# Reading a Binder Interface: Worked Questions on a PadR-Type Regulator

The target is a PadR N-terminal domain-containing transcription regulator from the TACK group. The site is a mixed surface: tyrosines and a tryptophan sit beside small greasy residues, and lysines and arginines are scattered among them. A binder has to cover the aromatic and greasy parts with matching side chains while giving the positive charges something acceptable to face. Each question below asks whether a change helps with that problem.

Nothing here is measured: the structures are predicted, and a computational model judges how well each predicted interface should bind.

Target sequence: MMFLEKISREMRERIVKGFLDIAIMAKLREGNPMSGYDVIAFVHEEFGILLSSGTVYSVLYSMERNGLVRGMWTKRKRVYKLTGRGEEIIKAVLNLIEEIQKTVKLLIGSK

Starting binder sequence: MSSSEQKELQKSARRYLERLYDDFADEIKEILDDENAEDNEEALSRLYRKMLKEVDDFLEEMLDNFSDERFEDFLFDQAGNFEDRFLRILR

The two are predicted to dock like this:
Amino acid sequence: MMFLEKISREMRERIVKGFLDIAIMAKLREGNPMSGYDVIAFVHEEFGILLSSGTVYSVLYSMERNGLVRGMWTKRKRVYKLTGRGEEIIKAVLNLIEEIQKTVKLLIGSK
Amino acid sequence: MSSSEQKELQKSARRYLERLYDDFADEIKEILDDENAEDNEEALSRLYRKMLKEVDDFLEEMLDNFSDERFEDFLFDQAGNFEDRFLRILR
């Protein structure tokens, strides 16, 4: 029992970290700007995963450098919004959900 | 920023994060010493979120004042290392 629960949590965390940029973009489409802290809270609330600030800020800064989000300072707090390019990319990714699921199944050896 | 300024900022940031961890380590120990260990998960989660808020405030101040990719990467690495010590307790 504890062994399977530990493995399940580790796999969930790996998936969430591997798709973190996608998860952030999907959440930002809801229209509310998010800070790094808001991302940590969102991931914890939705997935039960406590991410480090280093992980979250690294992803957000990489996304901004790649033009997927745009940050702005408000009261010493940096919040992020989707760019037009980010919107296009998350729309495309969401249309590929079946292909993503198939790829994961092939990786693990399940059909 | 200059290489000398970079090294001094890195030292200062590392020192601040270590002091912050030390403060939270005492609170972690108090929670873990509670006889009802099964109820500690929520308390530790709240404490971790409190620590994240303080780390977040520090990072935002540093990043607002210093825009340098090497320093940014250093900050993210250090914050991650610091917080991972806490996360290992939660696991």
């Amino acid at each position: 029992m504890m062994f399977l629960e530990k493995i399940s949590r580790e796999m969930r965390e790996r998936i969430v970290k591997g798709f973190l940029d996608i998860a952030i973009m999907a959440k930002l489409r809801e229209g509310n700007p998010m800070s790094g802290y808001d991302v940590i809270a969102f991931v914890h609330e939705e997935f039960g995963i406590l991410l480090s600030s280093g992980t979250v800020y690294s992803v957000l800064y990489s996304m901004e450098r790649n033009g997927l989000v745009r940050g702005m300072w408000t009261k010493r707090k940096r919040v992020y919004k989707l760019t037009g390019r980010g919107e296009e990319i998350i729309k495309a990714v969401l249309n590929l959900i079946e292909e993503i699921q198939k790829t994961v199944k092939l990786l693990i050896g399940s059909k | 920023m200059s290489s000398s300024e970079q090294k001094e900022l890195q030292k200062s940031a590392r020192r601040y994060l270590e002091r912050l961890y030390d403060d939270f380590a005492d609170e972690i120990k108090e929670i873990l010493d509670d006889e009802n260990a099964e109820d500690n998960e929520e308390a530790l989660s709240r404490l971790y979120r409190k620590m994240l808020k303080e780390v977040d405030d520090f990072l935002e101040e540093m990043l607002d004042n210093f825009s340098d990719e090497r320093f940014e990467d250093f900050l993210f690495d250090q914050a991650g290392n610091f917080e991972d010590r806490f996360l290992r307790i939660l696991r």

The binder is a 91-residue minibinder that meets the target through its helices 2 and 3. On helix 2, Y48, L52, K53, D56, L59, E60, L63 and D64 run from the target's L50, I40 and Y37 across Y57 to W73. On helix 3, E69 and E72 face the target's R65, F76 sits among Y57, Y61 and their neighbors, and E83 and L87 reach S52, S53 and L50. This design is the first incumbent, and each trial is compared with the incumbent of the moment.

## Trial 1: L52F/E69T

Q: Would the L52F/E69T variant bind the target less well than the incumbent?

A: Yes, less well, by prediction, and the incumbent stays. In the incumbent, L52 on helix 2 packs against the target's I40, and E69 on helix 3 forms a salt bridge with the target's R65. Neither new side chain is placed with confidence. Threonine has no charge to offer R65, which may be part of the loss, but the two mutations come together and their shares cannot be separated.

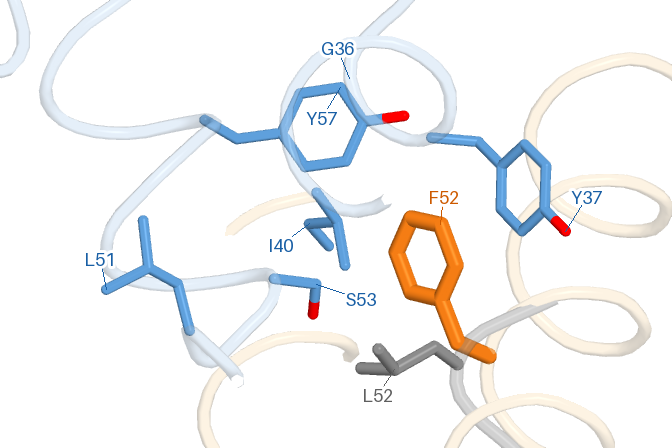
Close-up of L52F, with the old side chain gray, the new one orange and the target's residues, including Y37, I40 and Y57, blue. Throughout, dashed lines are the polar contacts of just the one model drawn; only those that persist from model to model count as bonds in the text.

## Trial 2: E60R/L63Y/E69L

Q: May I ask you to tell me whether the E60R/L63Y/E69L variant binds the target less or more avidly than the incumbent?

A: Less avidly, the model predicts, so the incumbent stays. On helix 2, E60 hydrogen-bonds to the target's Y57 and to the backbone of R78, and also packs on Y57, W73 and K77. L63 packs on Y61 and W73, and E69 on helix 3 pairs with R65. The variant's replacements have no reliable placement. A likely problem is that R60 brings positive charge to a spot beside the target's K77, though the trial does not isolate it.

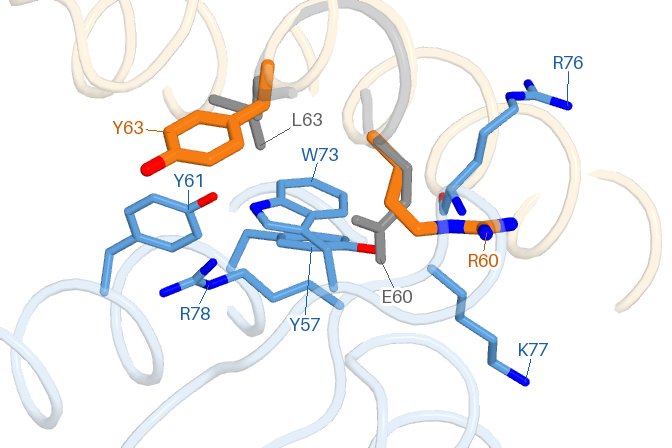
Close-up of E60R and L63Y, laid onto the earlier design's pose, near the target's Y57, W73, K77 and R78.

## Trial 3: E69K/E72D

Q: If you have time, could you check for me whether E69K/E72D gives the target a stronger partner than the incumbent?

A: No, a weaker one is expected, and the incumbent stays. Both positions are on helix 3, where each glutamate forms a salt bridge with the target's R65 and E72 also packs on Y61. The new contacts are not predicted confidently. K69 would set positive against positive at R65, a plausible cost, while D72 keeps its charge on a shorter side chain. Which one matters more remains open.

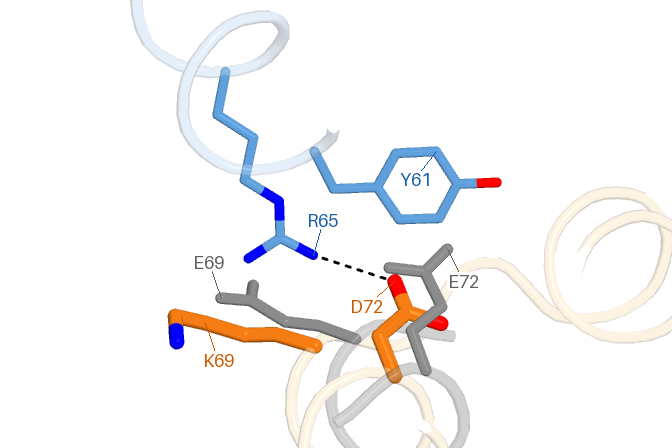
Close-up of E69K and E72D beside the target's Y61 and R65.

## Trial 4: S45M

Q: Would you be able to tell me whether S45M damages the interface between this binder and the target?

A: No, binding likely holds at about the same level, and the incumbent is kept. S45, on helix 2, only grazes the target's H44 and L50. Methionine is larger and greasier, which could suit L50, but its position is not predicted with confidence. With so little contact to begin with, there is probably not much here to lose.

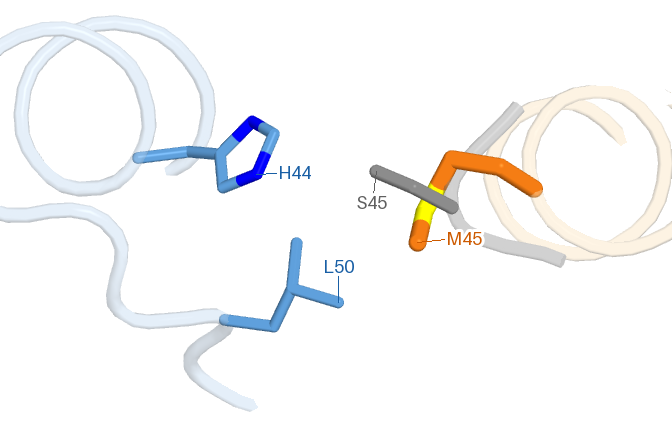
Close-up of S45M near the target's H44 and L50.

## Trial 5: L59D/E60R/E72I

Q: Would the L59D/E60R/E72I variant bind the target less well than the incumbent?

A: Yes, less well, according to the prediction, and the incumbent stays. L59 on helix 2 packs on the target's Y57, next to E60 with its contacts to Y57, W73, K77 and R78. E72 on helix 3 pairs with R65 and packs on Y61. None of the three replacements settles into a trustworthy position. The variant gives up negative charge at two places that face positive target residues, which probably hurts, but no single mutation can be blamed.

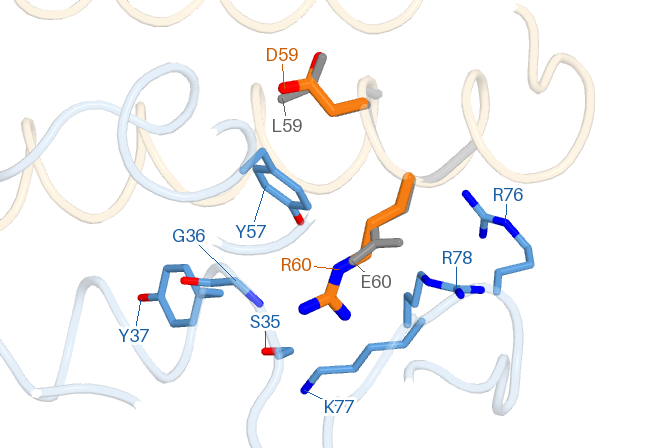
Close-up of E60R and L59D, laid onto the earlier design's pose, near the target's Y37, Y57, K77 and R78.

## Trial 6: S45Y

Q: May I ask you to tell me whether the S45Y variant binds the target less or more avidly than the incumbent?

A: About equally avidly, by prediction, so the incumbent stays. The helix 2 serine has only marginal contact with the target's H44 and L50. Y45 packs on both and adds a hydrogen bond to H44. On paper that is a richer set of contacts, yet the predicted binding does not move, and the contacts do not say why.

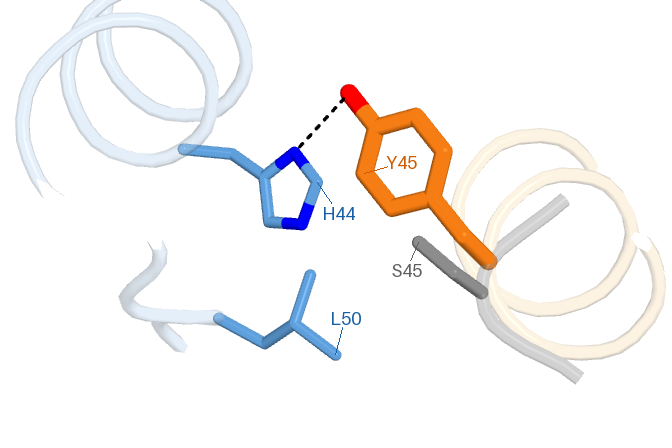
Close-up of S45Y near the target's H44 and L50.

## Trial 7: L52M/F76H

Q: If you have time, could you check for me whether L52M/F76H gives the target a stronger partner than the incumbent?

A: No, a weaker one is predicted, and the incumbent stays. L52 on helix 2 packs on the target's I40. F76 on helix 3 packs on G54, Y57, S58 and Y61, a broad set of contacts for one side chain. Neither replacement has a confident placement. Histidine is more polar than phenylalanine and so probably suits this tyrosine-lined spot less well, though L52M may share the blame.

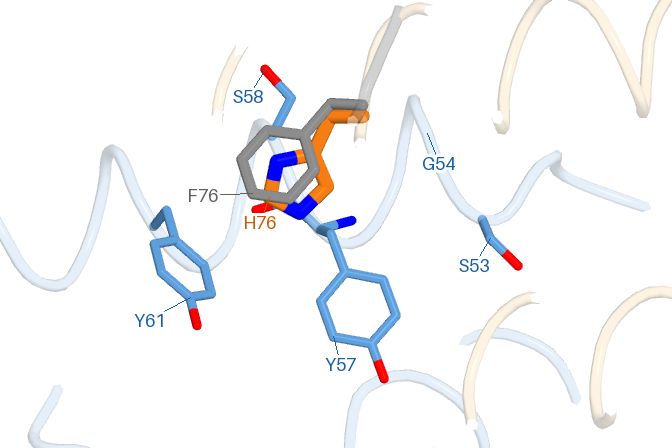
Close-up of F76H, laid onto the earlier design's pose, near the target's G54, Y57, S58 and Y61.

## Trial 8: D64Q

Q: Would you be able to tell me whether D64Q damages the interface between this binder and the target?

A: No, it likely benefits binding, and by a large margin, so the D64Q variant becomes the incumbent. D64, on helix 2, packs on the target's W73. Q64 keeps that packing and adds a side-chain hydrogen bond to the backbone of K75. Elsewhere, the binder's R49 now packs on L50. As this is a single mutation, the predicted gain belongs to it, and the longer, uncharged side chain with its extra hydrogen bond is a reasonable explanation.

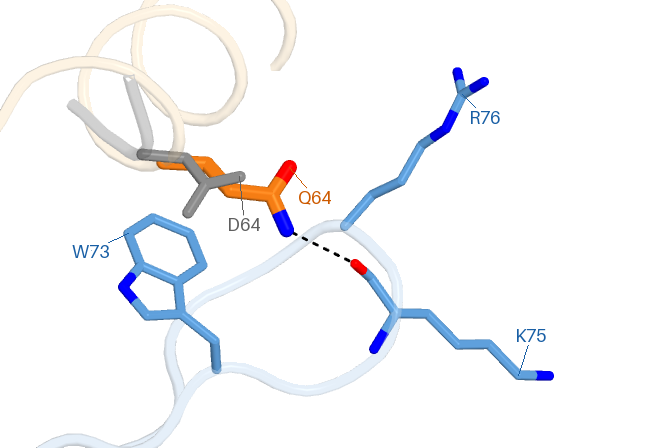
Close-up of D64Q beside the target's W73, K75 and R76.

## Trial 9: K53R/L63M/G80N

Q: Would the K53R/L63M/G80N variant bind the target less well than the incumbent?

A: Yes, far less well, the model predicts, and the incumbent stays. On helix 2, K53 packs on the target's Y37, and L63 on Y57, Y61 and W73. G80 on helix 3 lies close to S52 and G54 with hardly any contact. No new side chain is placed reliably. K53R keeps its charge and L63M stays greasy, so the added bulk of N80 is one suspect, but the contacts do not settle the matter.

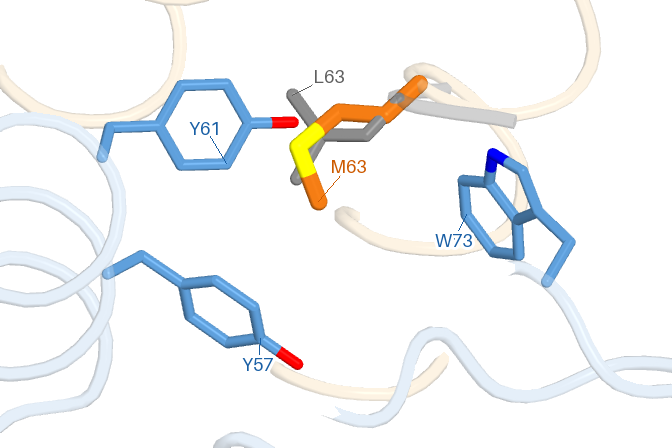
Close-up of L63M near the target's Y57, Y61 and W73.

## Trial 10: Y48F/R49Y/A79S

Q: May I ask you to tell me whether the Y48F/R49Y/A79S variant binds the target less or more avidly than the incumbent?

A: About equally avidly, by prediction, and the incumbent stays. On helix 2, F48 keeps Y48's packing on the target's L50. Y49 keeps R49's contacts with H44 and L50, then adds packing on Y37 and a hydrogen bond to H44. On helix 3, S79 has the same slight contact with S53 and G54 as A79. Nearby, L87 gains contact with S52 while L52 loses it. Most old contacts survive, which fits a level result.

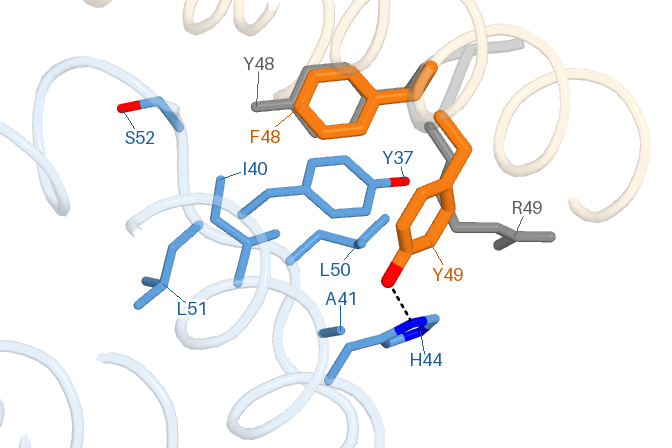
Close-up of R49Y and Y48F near the target's Y37, H44, L50 and L51.

## Trial 11: R49M/D56S/L90F

Q: If you have time, could you check for me whether R49M/D56S/L90F gives the target a stronger partner than the incumbent?

A: Yes, a stronger partner is predicted, and this variant becomes the incumbent. On helix 2, R49 packs on the target's H44 and L50, and M49 extends that to Y37 and I40. S56 keeps D56's packing on Y37 and Y57 but loses its hydrogen bond to Y57. On helix 3, L90 has no steady contact, whereas F90 packs on L50. E60 gains packing on W73 but gives up its bond to the backbone of R78, and L63 loses Y57. The added greasy contact probably helps, but credit cannot be divided among the three.

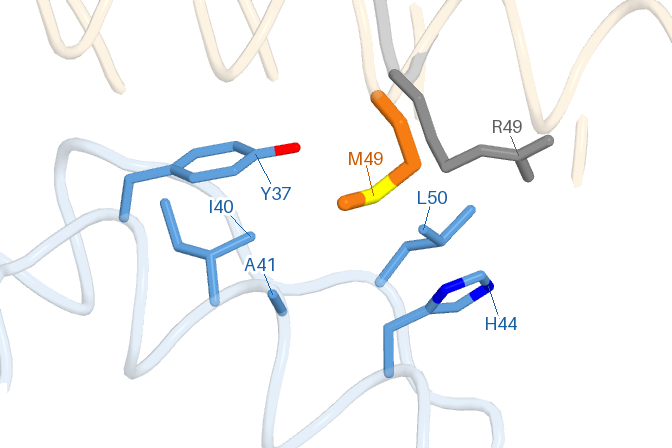
Close-up of R49M near the target's Y37, I40, H44 and L50.

## Trial 12: L44F/E60D

Q: Would you be able to tell me whether L44F/E60D damages the interface between this binder and the target?

A: No, it likely benefits binding, so this variant becomes the incumbent. Both positions are on helix 2. L44 has no steady contact, while F44 packs on the target's L50. D60 retains all of E60's contacts: a hydrogen bond to Y57 and packing on Y57, W73 and K77. Around them, E41 gains a salt bridge with R9, S45 packs on L50, and Y48 hydrogen-bonds to the backbone of L51, while L52 loses S52. The new greasy contact at L50 may contribute, but the pair is not tested apart.

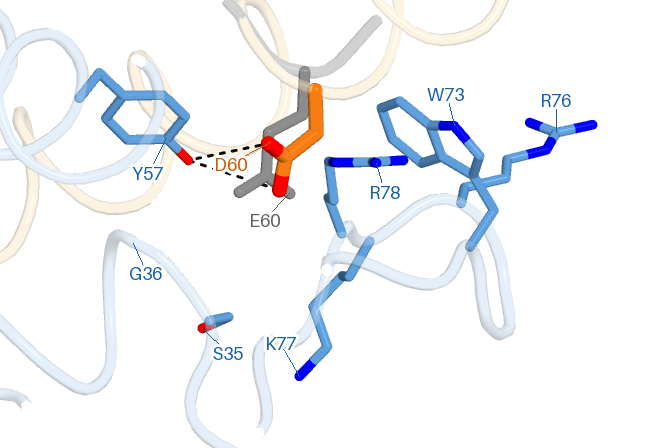
Close-up of E60D near the target's Y57, W73, K77 and R78.

## Trial 13: S45R/Y48M/L63Q

Q: Would the S45R/Y48M/L63Q variant bind the target less well than the incumbent?

A: No, about as well, by prediction, and the incumbent stays. All three positions are on helix 2. R45 gives up S45's packing on the target's L50 and only brushes H44. M48 still packs on L50 but loses L51 and the hydrogen bond to its backbone. Q63 keeps W73 but loses Y61. Elsewhere, L52, L59 and E69 gain contacts, while F44, M49 and D60 each lose one. Gains and losses may roughly cancel.

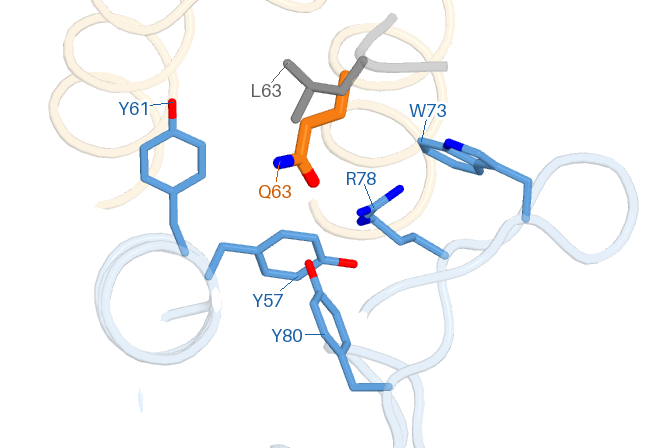
Close-up of L63Q near the target's Y57, Y61 and W73.

## Trial 14: K53R/D73Q

Q: May I ask you to tell me whether the K53R/D73Q variant binds the target less or more avidly than the incumbent?

A: About equally avidly, the model predicts, so the incumbent stays. On helix 2, R53 packs on the target's Y37 just as K53 does, though its charge lies near that of K77. On helix 3, position 73 has no steady contact before or after. L63 gains Y57, while E69 and E72 lose their salt bridges with R65. Why those losses carry no visible penalty is not clear from the contacts.

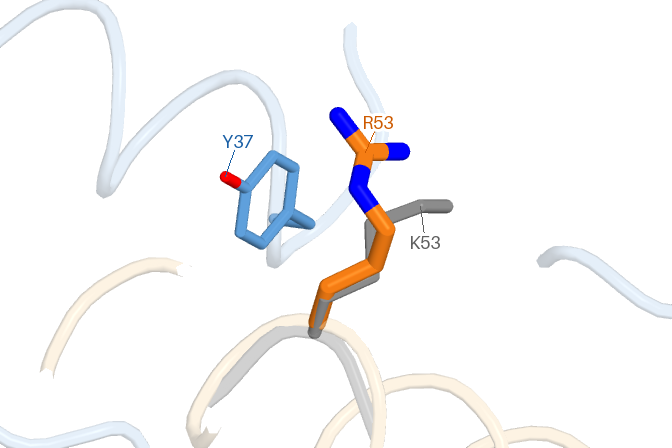
Close-up of K53R beside the target's Y37.

## Trial 15: S45R

Q: If you have time, could you check for me whether S45R gives the target a stronger partner than the incumbent?

A: No, a roughly equivalent one is expected, and the incumbent stays. S45 on helix 2 packs on the target's L50. R45 does too, and adds hydrogen bonds to H44 and to the backbone of G48. It also places its positive charge near the target's R9, and that repulsion may offset the new bonds.

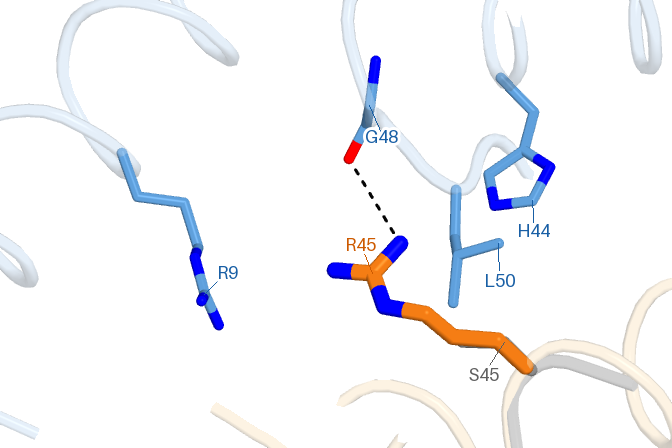
Close-up of S45R near the target's R9, H44, G48 and L50.

## Trial 16: S45R/K53R

Q: Would you be able to tell me whether S45R/K53R damages the interface between this binder and the target?

A: No, binding likely holds at about the same level, and the incumbent stays. On helix 2, R45 again packs on the target's L50 and bonds to H44 and the backbone of G48, with R9 close by. R53 keeps K53's packing on Y37 but sits near K77. Each arginine has a like charge for a neighbor, which may be why the extra contacts bring no predicted gain.

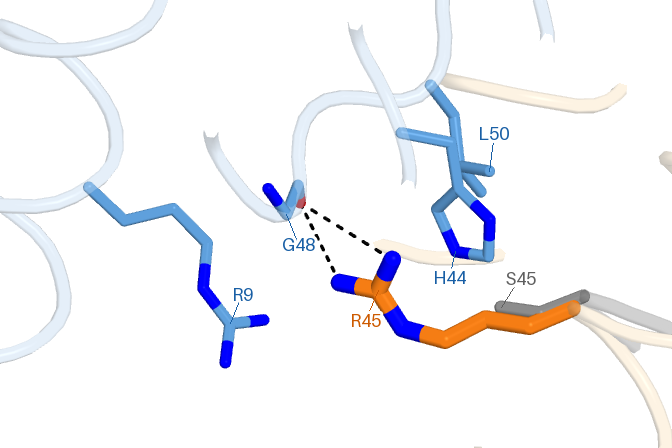
Close-up of S45R, from the double variant, near the target's R9, H44, G48 and L50.

## The design that stands at the end

The best design is the variant from trial 12, which carries L44F, R49M, D56S, E60D, D64Q and L90F. It is predicted to bind far better than the starting binder.

Final binder sequence: MSSSEQKELQKSARRYLERLYDDFADEIKEILDDENAEDNEEAFSRLYMKMLKEVSDFLDEMLQNFSDERFEDFLFDQAGNFEDRFLRIFR

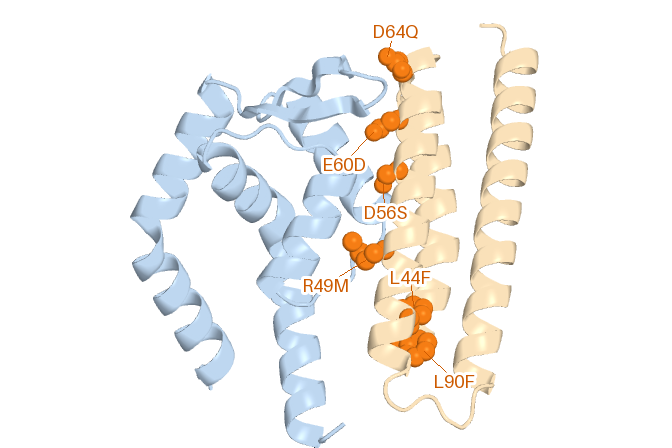
The whole final complex, with the target pale blue, the binder pale orange, and the side chains that differ from the start shown as orange spheres.

## What this target wants from a binder

The predictions favor a greasy face on helix 2 against the target's Y37, I40, H44 and L50. Methionine at 49 and phenylalanine at 44 both appear in improved variants, though never alone. Position 48 tolerates tyrosine, phenylalanine or methionine, and position 45 tolerates everything tried, so it offers little leverage.

Position 64 carries the clearest lesson: an uncharged glutamine that packs on W73 and bonds to the backbone of K75 is strongly preferred to aspartate. Position 60 is best kept acidic. Aspartate serves there, while both variants with arginine are predicted to be worse, always in company with other mutations.

On helix 3, phenylalanine at 76 suits the pocket around Y57 and Y61, and glutamates at 69 and 72 suit R65. Every variant that changes those glutamates fares worse, but trial 14 loses their salt bridges without a predicted cost, so their weight is uncertain. Leucines at 52, 59 and 63 are sensible defaults, although glutamine at 63 is tolerated in one combination. At 53, lysine or arginine can pack on Y37.

What to avoid, on these predictions, is positive charge facing K77 or R65, and polar replacements where the binder covers the tyrosines. Extra contacts alone are no guarantee either: at position 45 they repeatedly leave predicted binding unchanged.